# A nanobody against a Dietzia DUF3846 protein

The surface covered by this nanobody, on a DUF3846 domain-containing protein from Dietzia, combined strands near the target's N-terminus with the face of a helix. It offered exposed backbone, small nonpolar side chains and basic groups.

Target sequence: MGTTGLLVGADGTLAAVTVAQANGSHLASMYSHIGCRTVDVISVSTNAGTLDVWVDDEGAFTAAQNVIMSAVLTALTGHSALTFGNALILTSNDEGETLSLTAEQRHLITEVHKVAQAIPGVQDEIEAATLDAILAGRY

Starting nanobody: QVQLQESGGGLVQAGGSLRLSCAASGSITNVVGMTWYRQAPGKQREWVATMEGNGDLSYASSVEGRFTLSRDNAKNTVYLQMNSLKPEDTAVYYCNLWTEGPEYWGQGTQVTVSS

A model of the two together, with the target as the first chain:
Amino acid sequence: MGTTGLLVGADGTLAAVTVAQANGSHLASMYSHIGCRTVDVISVSTNAGTLDVWVDDEGAFTAAQNVIMSAVLTALTGHSALTFGNALILTSNDEGETLSLTAEQRHLITEVHKVAQAIPGVQDEIEAATLDAILAGRY
Amino acid sequence: QVQLQESGGGLVQAGGSLRLSCAASGSITNVVGMTWYRQAPGKQREWVATMEGNGDLSYASSVEGRFTLSRDNAKNTVYLQMNSLKPEDTAVYYCNLWTEGPEYWGQGTQVTVSS
């Protein structure tokens, strides 16, 4: 059994993933899905509840900008946001326990992701961010 | 490699009933959730009801008490029983499946409720 989240790929993909616990912690599974060794979290309040966006803590130095996740965060918060690498979205309760996304939360993320994918020129930006990261030796 | 096929739509008088089916074919593993959406002309697509992989059910407030999800455990089919239909329920109804990994969509089935 595991905790179900959505993975927003820096390549523009959206996928449901299972985040397993090992030794009482989700960390190893988060590292595997994101592709990192340390994580940071960006918490966003929405009408569908709290969304916790987990990212590579060192992503600005190790990964490509996630153009789609940055656009999604900007839409949800109203503030300019910048994220790097794959982003794993989960939720939490008032006690900080990591929980599976609800159907309502999955729907919200999917709709905002779809809108971000439709931004003119966004695919070119994704490709450029990936190339920049490759040329910088991050991949 | 999953395909979804909706069926059961049609024309019905207000107050009537329809049962929609969503049959899934192909290799289906690790289901996260099965959701019905609907889209009326000129409106955004709206969430209707979800069956989670663990069997938990949730409904939009506009349909709660009138619509019921169920499944055939022997088949990869989810049903939406729609009772006490209103003209406001007129829409194309879409079946959506989240598996671990990708999301899949059906082609939709038209439901028309006349007064």
């Amino acid at each position: 059994m595991g905790t179900t989240g959505l993975l927003v790929g820096a390549d523009g993909t959206l996928a449901a993933v299972t985040v397993a616990q090992a030794n009482g912690s989700h960390l190893a599974s988060m590292y595997s899905h994101i592709g990192c060794r340390t994580v940071d979290v960006i918490s966003v309040s929405t009408n569908a509840g709290t969304l916790d966006v987990w990212v590579d803590d060192e992503g600005a130095f190790t990964a490509a900008q996630n153009v789609i996740m940055s656009a999604v965060l900007t839409a949800l918060t109203g503030h300019s946001a910048l994220t790097f690498g794959n982003a794993l979205i989960l939720t939490s309760n008032d006690e900080g326990e990591t929980l599976s996304l609800t159907a309502e939360q999955r729907h919200l993320i999917t709709e905002v992701h779809k809108v971000a994918q439709a931004i003119p020129g966004v695919q070119d930006e994704i490709e450029a961010a990936t190339l920049d990261a490759i040329l910088a030796g991050r991949y | 490699q999953v395909q979804l096929q909706e069926s059961g739509g049609g024309l019905v008088q207000a107050g009537g009933s329809l049962r929609l089916s969503c049959a899934a074919s192909g290799s289906i593993t690790n289901v996260v959730g099965m959701t019905w959406y609907r889209q009326a002309p000129g409106k955004q697509r709206e969430w209707v009801a979800t069956m989670e992989g663990n069997g938990d059910l949730s409904y939009a407030s506009s349909v709660e008490g009138r619509f019921t999800l169920s499944r055939d455990n022997a088949k990869n089919t989810v049903y939406l029983q729609m009772n006490s239909l209103k003209p406001e329920d007129t829409a194309v109804y879409y079946c959506n499946l989240w598996t671990e990994g990708p999301e899949y969509w059906g082609q939709g089935t038209q439901v028309t409720v006349s007064s």

All structures and binding outcomes here were computed, and none was measured. Numbering runs sequentially along each chain, without an antibody scheme. Each mutant was made from the current lead, the best design so far, and compared with it. Edits always refer to nanobody residues.

## Thr99Met

Thr99, in CDR3, only grazed target Ala16. Replacing it with methionine was predicted to improve binding, and the mutant became the current lead. Met99 made the same marginal contact, so the contacts did not explain the gain.

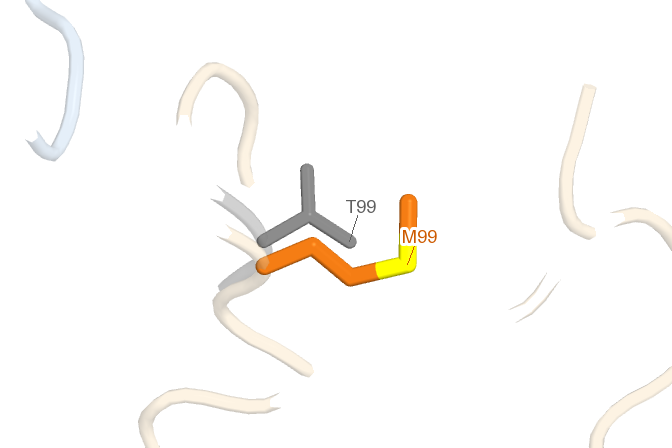
Thr99Met, with no target residue near enough to draw; close-ups show old side chains in gray, new ones in orange and target residues in blue. The close-ups each come from a single predicted structure, whose polar contacts are dashed; the description keeps to bonds found in a majority of the models.

## Val32Glu and Trp98Thr

Val32, in CDR1, rested on target Thr4 and Arg106, while Trp98, in CDR3, covered target Leu6, Leu14, Ala15 and Ala16. The pair of edits was computed to be strongly unfavorable, and no reliable complex emerged. Threonine probably could not cover the nonpolar patch as the indole had, though the new charge at 32 may also have mattered.

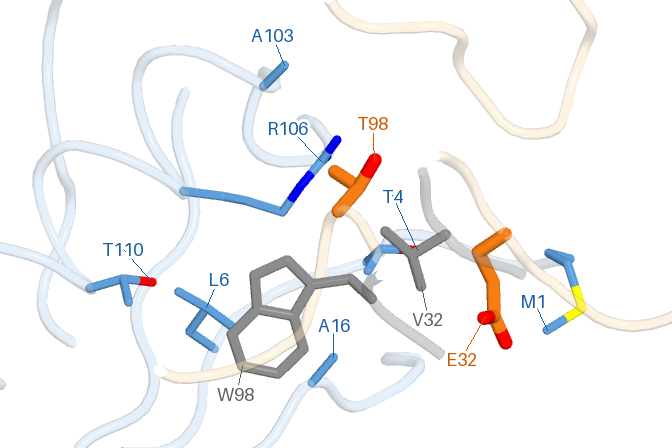
Val32Glu and Trp98Thr overlaid on the earlier pose, near target Thr4, Leu6, Ala16 and Arg106.

## Gly101Tyr and Glu103Thr

In CDR3, Gly101 formed a backbone-to-backbone hydrogen bond with target Ala16, and Glu103 brushed target Thr110. These edits were predicted to impair binding severely, leaving the placement uncertain. Glycine lets backbones approach closely, and a bulky ring may have prevented that.

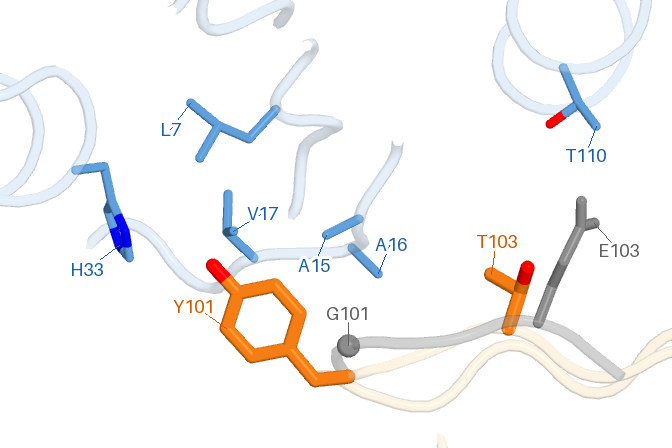
Gly101Tyr and Glu103Thr near target Ala15, Ala16, Val17 and Thr110.

## Val31Ile and Thr50Tyr

Val31, in CDR1, had no consistent target contact; Thr50, in CDR2, lay against target Ala103. The combination was computed to be favorable and became the current lead.

Ile31 remained out of contact, but Tyr50 reached across target Ala103 to Arg106, lying against the arginine and hydrogen-bonding to it. Nanobody Val32 exchanged target Arg106 for Ala16. The salt bridge from nanobody Glu52 to target Arg106 disappeared, as did a hydrogen bond from nanobody Tyr37 to target His107. Tyrosine's broad ring and polar tip suit arginine and plausibly outweighed those losses.

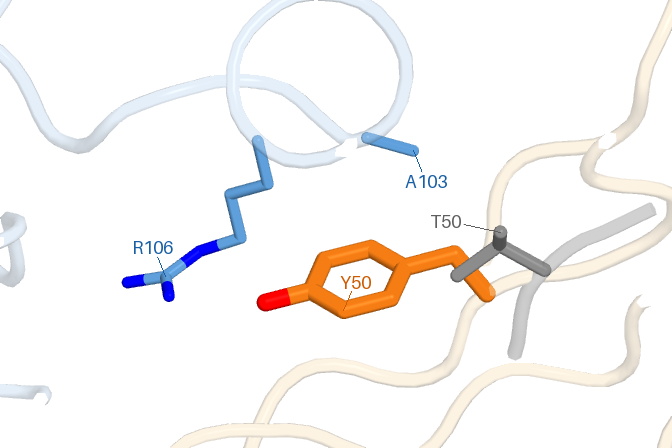
Thr50Tyr beside target Ala103 and Arg106.

## Ser58Thr and Gly101Lys

Ser58, in CDR2, skimmed target Ala103, and Gly101 held its backbone bond to target Ala16. A large impairment of binding was predicted, with no dependable docking. Lysine may have crowded the backbone pairing, although its effect was not separated from that of Thr58.

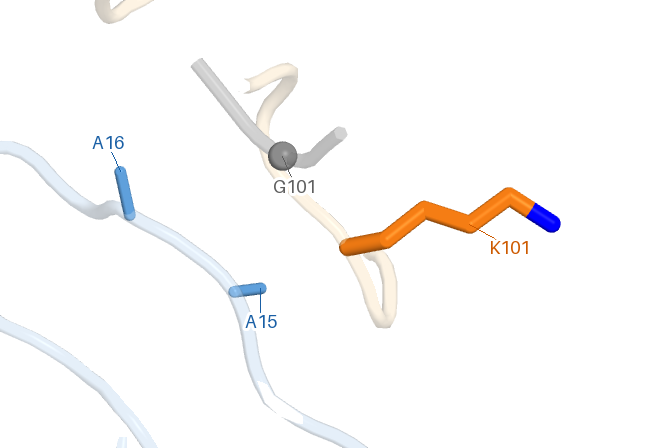
Gly101Lys beside target Ala15 and Ala16.

## Met99Tyr and Glu100Tyr

Met99 scarcely met target Ala16. Its CDR3 neighbor Glu100 lay along target Val17 and Thr18, hydrogen-bonding to both the backbone and side chain of Thr18. Installing the tyrosines was computed to be highly unfavorable, and the complex became uncertain. A phenol probably could not reproduce the carboxylate's bonding geometry.

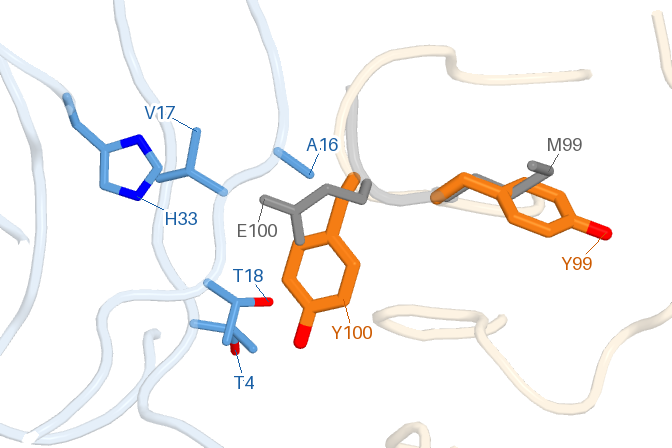
Met99Tyr and Glu100Tyr overlaid on the earlier pose, near target Ala16, Val17 and Thr18.

## Trp98Tyr and Met99Phe

Trp98 spanned target Leu6 and Leu14 through Ala16, while Met99 was peripheral. This mutant was predicted to impair binding greatly and had no well-defined binding mode. Aromatic character at 98 may not suffice without the indole's size and shape, or Phe99 may have disturbed the loop.

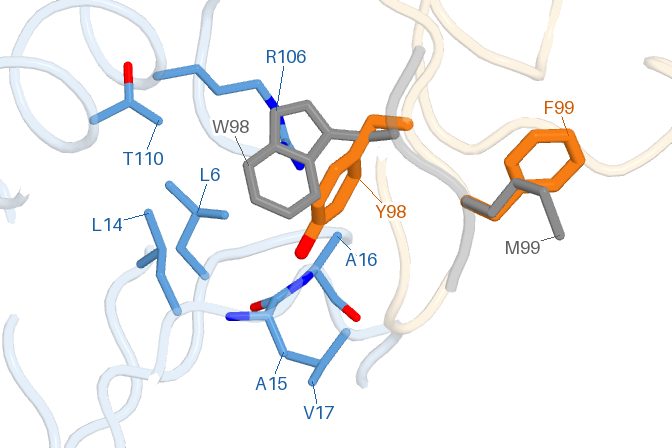
Trp98Tyr and Met99Phe overlaid on the earlier pose, near target Leu6, Leu14, Ala15 and Ala16.

## Tyr50Lys and Gly101Tyr

Tyr50 engaged target Ala103 and Arg106, and Gly101 paired with target Ala16. Changing both was computed to be very unfavorable, with no trustworthy structure. Lysine would bring positive charge toward the arginine, while tyrosine could obstruct the backbone pairing; either might have been enough.

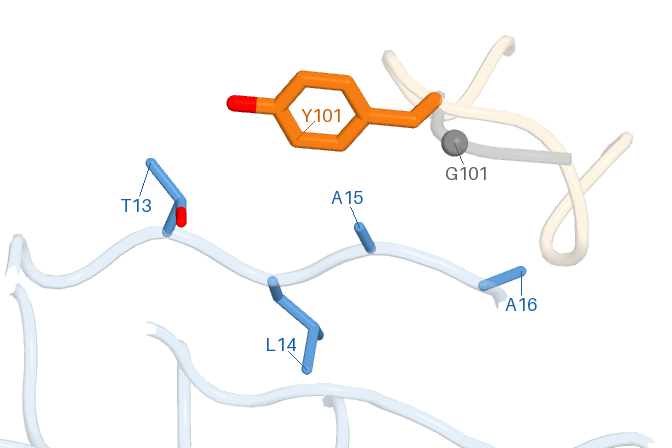
Gly101Tyr overlaid on the earlier pose, beside target Leu14, Ala15 and Ala16.

## Val32Leu and Gly101Met

Val32 sat against target Thr4 and Ala16, the residue whose backbone Gly101 bonded. The edits were predicted to impair binding sharply, and the nanobody found no settled position. Both added bulk around target Ala16, where space was probably limited.

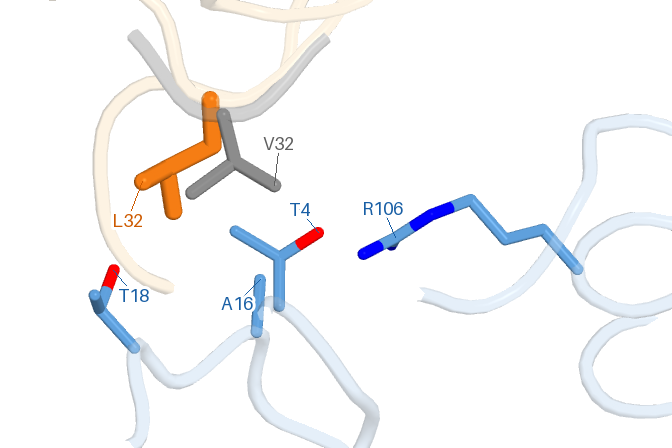
Val32Leu overlaid on the earlier pose, near target Thr4, Ala16, Thr18 and Arg106.

## Glu100Ala

Glu100 contacted target Val17 and hydrogen-bonded to target Thr18. Trimming it to alanine was computed to be strongly unfavorable, leaving no credible complex. This lone edit showed that the prediction depended on the glutamate side chain, most likely through its hold on Thr18.

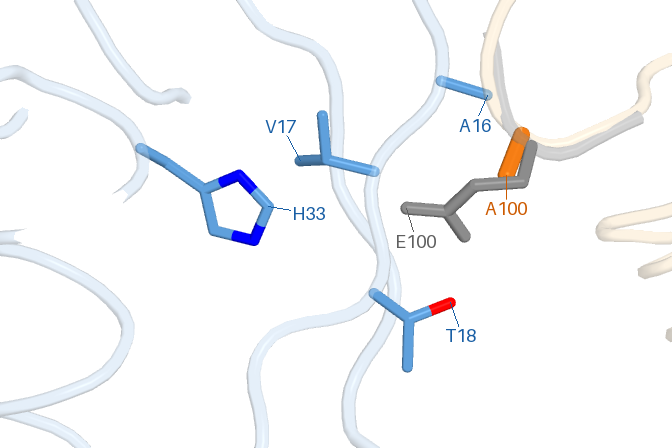
Glu100Ala overlaid on the earlier pose, near target Ala16, Val17, Thr18 and His33.

## Tyr50Asn and Asn54Asp

Tyr50 bridged target Ala103 and Arg106; Asn54, in CDR2, had no lasting contact. Together the edits were predicted to impair binding. Asn50 touched only target Ala103, and Asp54 stayed clear of the target. Nanobody Glu52 regained its salt bridge to target Arg106, but nanobody Val32 lost target Ala16, and nanobody Glu100 lost packing against target Val17 and Thr18. Asparagine was apparently too short to replace the ring.

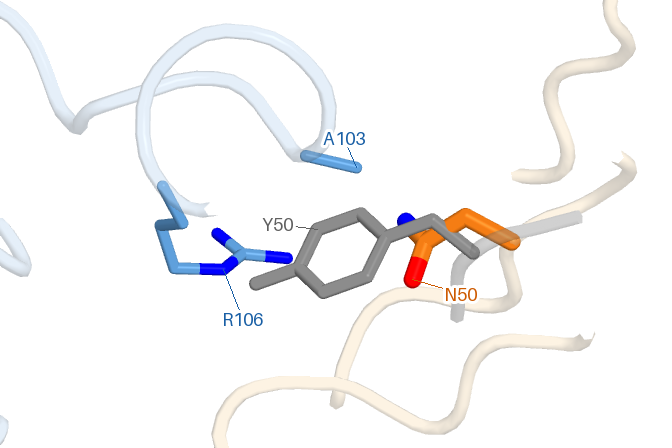
Tyr50Asn beside target Ala103 and Arg106.

## Val32Ala and Tyr50Ile

Val32 touched target Thr4 and Ala16, and Tyr50 met target Ala103 and Arg106. The computed effect was heavily unfavorable, with no convincing pose. Alanine offers less packing surface and isoleucine has no hydroxyl, so both regions may have been weakened.

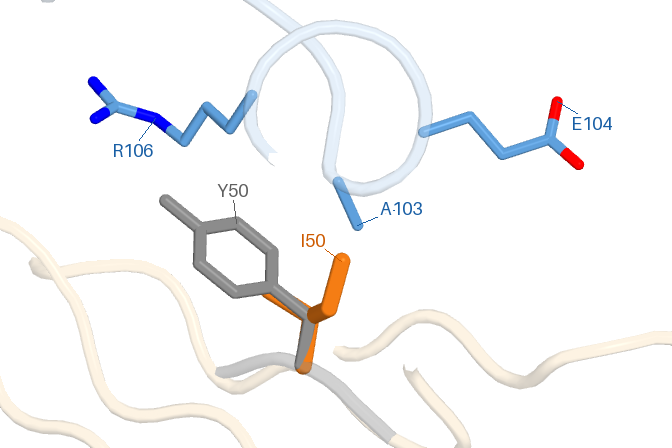
Tyr50Ile overlaid on the earlier pose, near target Ala103, Glu104 and Arg106.

## Ser58Asn and Glu100Gln

Ser58 lay at the fringe of target Ala103, while Glu100 bonded to target Thr18. Binding was predicted to be greatly impaired, and the arrangement was unresolved. Glutamine keeps glutamate's length but loses its charge and swaps an acceptor for a donor. That suggested a need for the carboxylate, although Asn58 could have contributed.

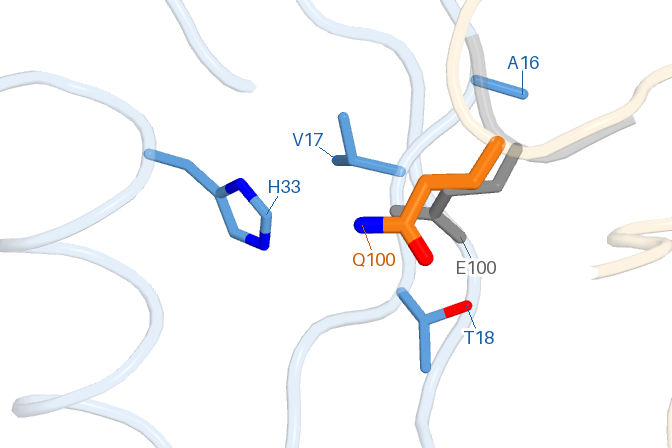
Glu100Gln near target Ala16, Val17, Thr18 and His33.

## Tyr50Thr

Tyr50 lay on target Ala103 and Arg106 and hydrogen-bonded to the latter. Restoring the original threonine was computed to be unfavorable. Thr50 kept only target Ala103. The salt bridge from nanobody Glu52 returned, and nanobody Val32 switched from target Ala16 back to Arg106. This reversion isolated the tyrosine's benefit, which the salt bridge evidently did not match.

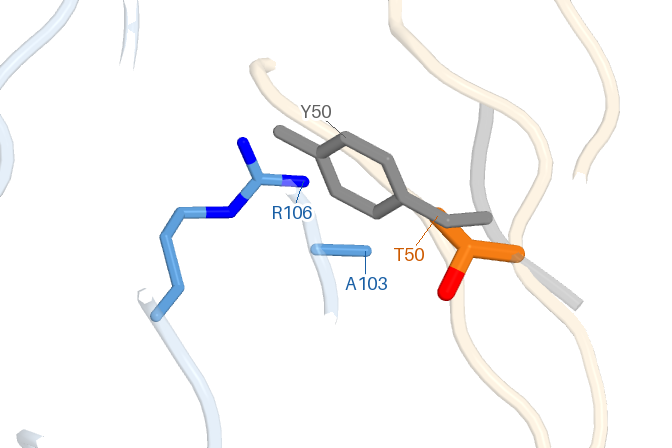
Tyr50Thr beside target Ala103 and Arg106.

## Tyr50Arg and Ser58Arg

Tyr50 contacted target Ala103 and Arg106, with Ser58 at the edge of Ala103. The arginines were predicted to impair binding markedly, and no reliable complex formed. Repulsion from target Arg106 was a likely cause, as was crowding against the helix.

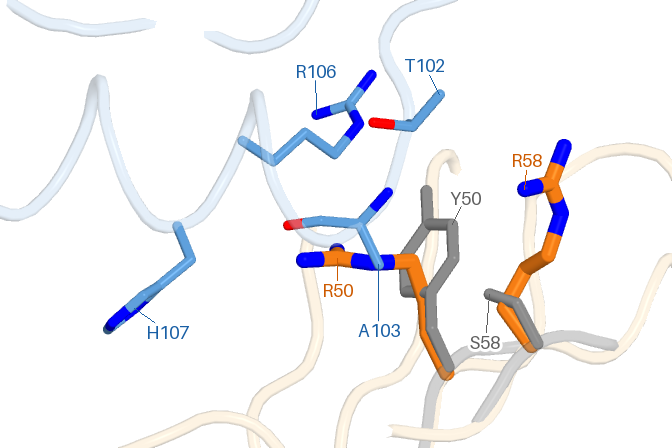
Tyr50Arg and Ser58Arg overlaid on the earlier pose, near target Ala103, Arg106 and His107.

## Val32Asn and Glu52Asp

Val32 rested on target Thr4 and Ala16, while Glu52, in CDR2, no longer had a steady partner. These edits were computed to be favorable, and the mutant became the current lead.

Asn32 kept valine's contacts and added hydrogen bonds to target Arg106 and the backbone of target Val17. Asp52 made no persistent contact, but nanobody Asn54 gained a hydrogen bond to the backbone of target Gly2. The compact amide at 32 plausibly linked strand and helix, though neither edit was tested alone.

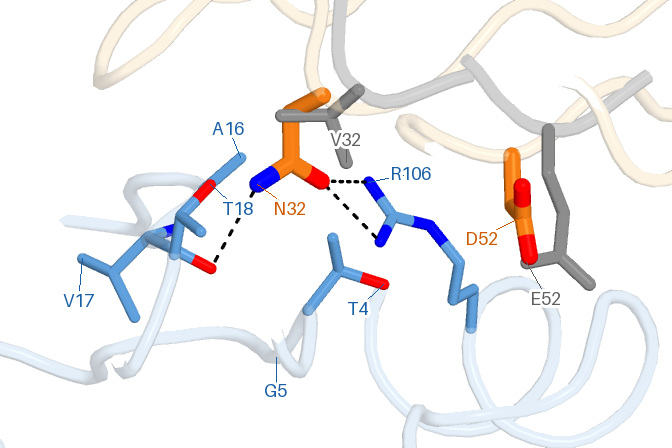
Val32Asn and Glu52Asp near target Thr4, Ala16, Val17 and Arg106.

## The final design

The best design carried Val31Ile, Val32Asn, Thr50Tyr, Glu52Asp and Thr99Met. It was predicted to bind far better than the starting nanobody, with a confidently modelled interface.

Final nanobody: QVQLQESGGGLVQAGGSLRLSCAASGSITNINGMTWYRQAPGKQREWVAYMDGNGDLSYASSVEGRFTLSRDNAKNTVYLQMNSLKPEDTAVYYCNLWMEGPEYWGQGTQVTVSS

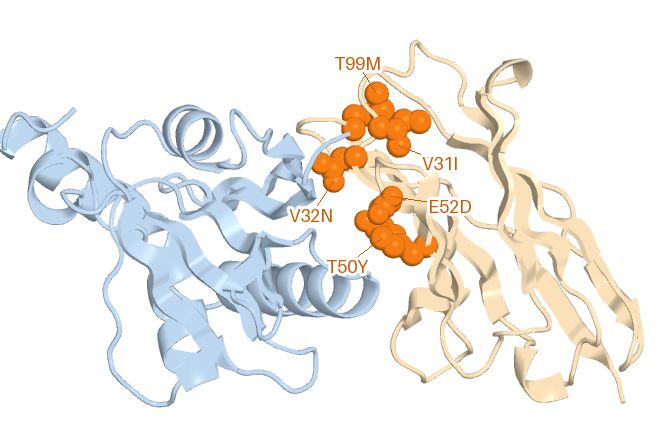
The final complex, with the target in pale blue, the nanobody in pale orange and side chains that differ from the start as orange spheres.

## What this target wants from a binder

Along the target's strands, the predictions favored a large indole at nanobody position 98 over target Leu14 through Ala16, a carboxylate at 100 for target Thr18, and glycine at 101 against the backbone of target Ala16. Glu100 was tested alone, whereas the evidence for Trp98 and Gly101 came from paired edits. Methionine was preferred to threonine at 99, for no evident reason.

On the helix, they favored tyrosine at nanobody position 50, reaching target Ala103 and Arg106, even at the cost of a salt bridge. Framework Tyr37 and Trp47 added packing against target His107 and against target Ala103 and Glu104, respectively. Between strand and helix, a compact hydrogen-bonding asparagine at 32 was favored, in company with Asp52.

The predictions argued against shrinking nanobody Trp98 or Tyr50, removing the carboxylate at 100, adding bulk at 101, and placing positive charge near target Arg106.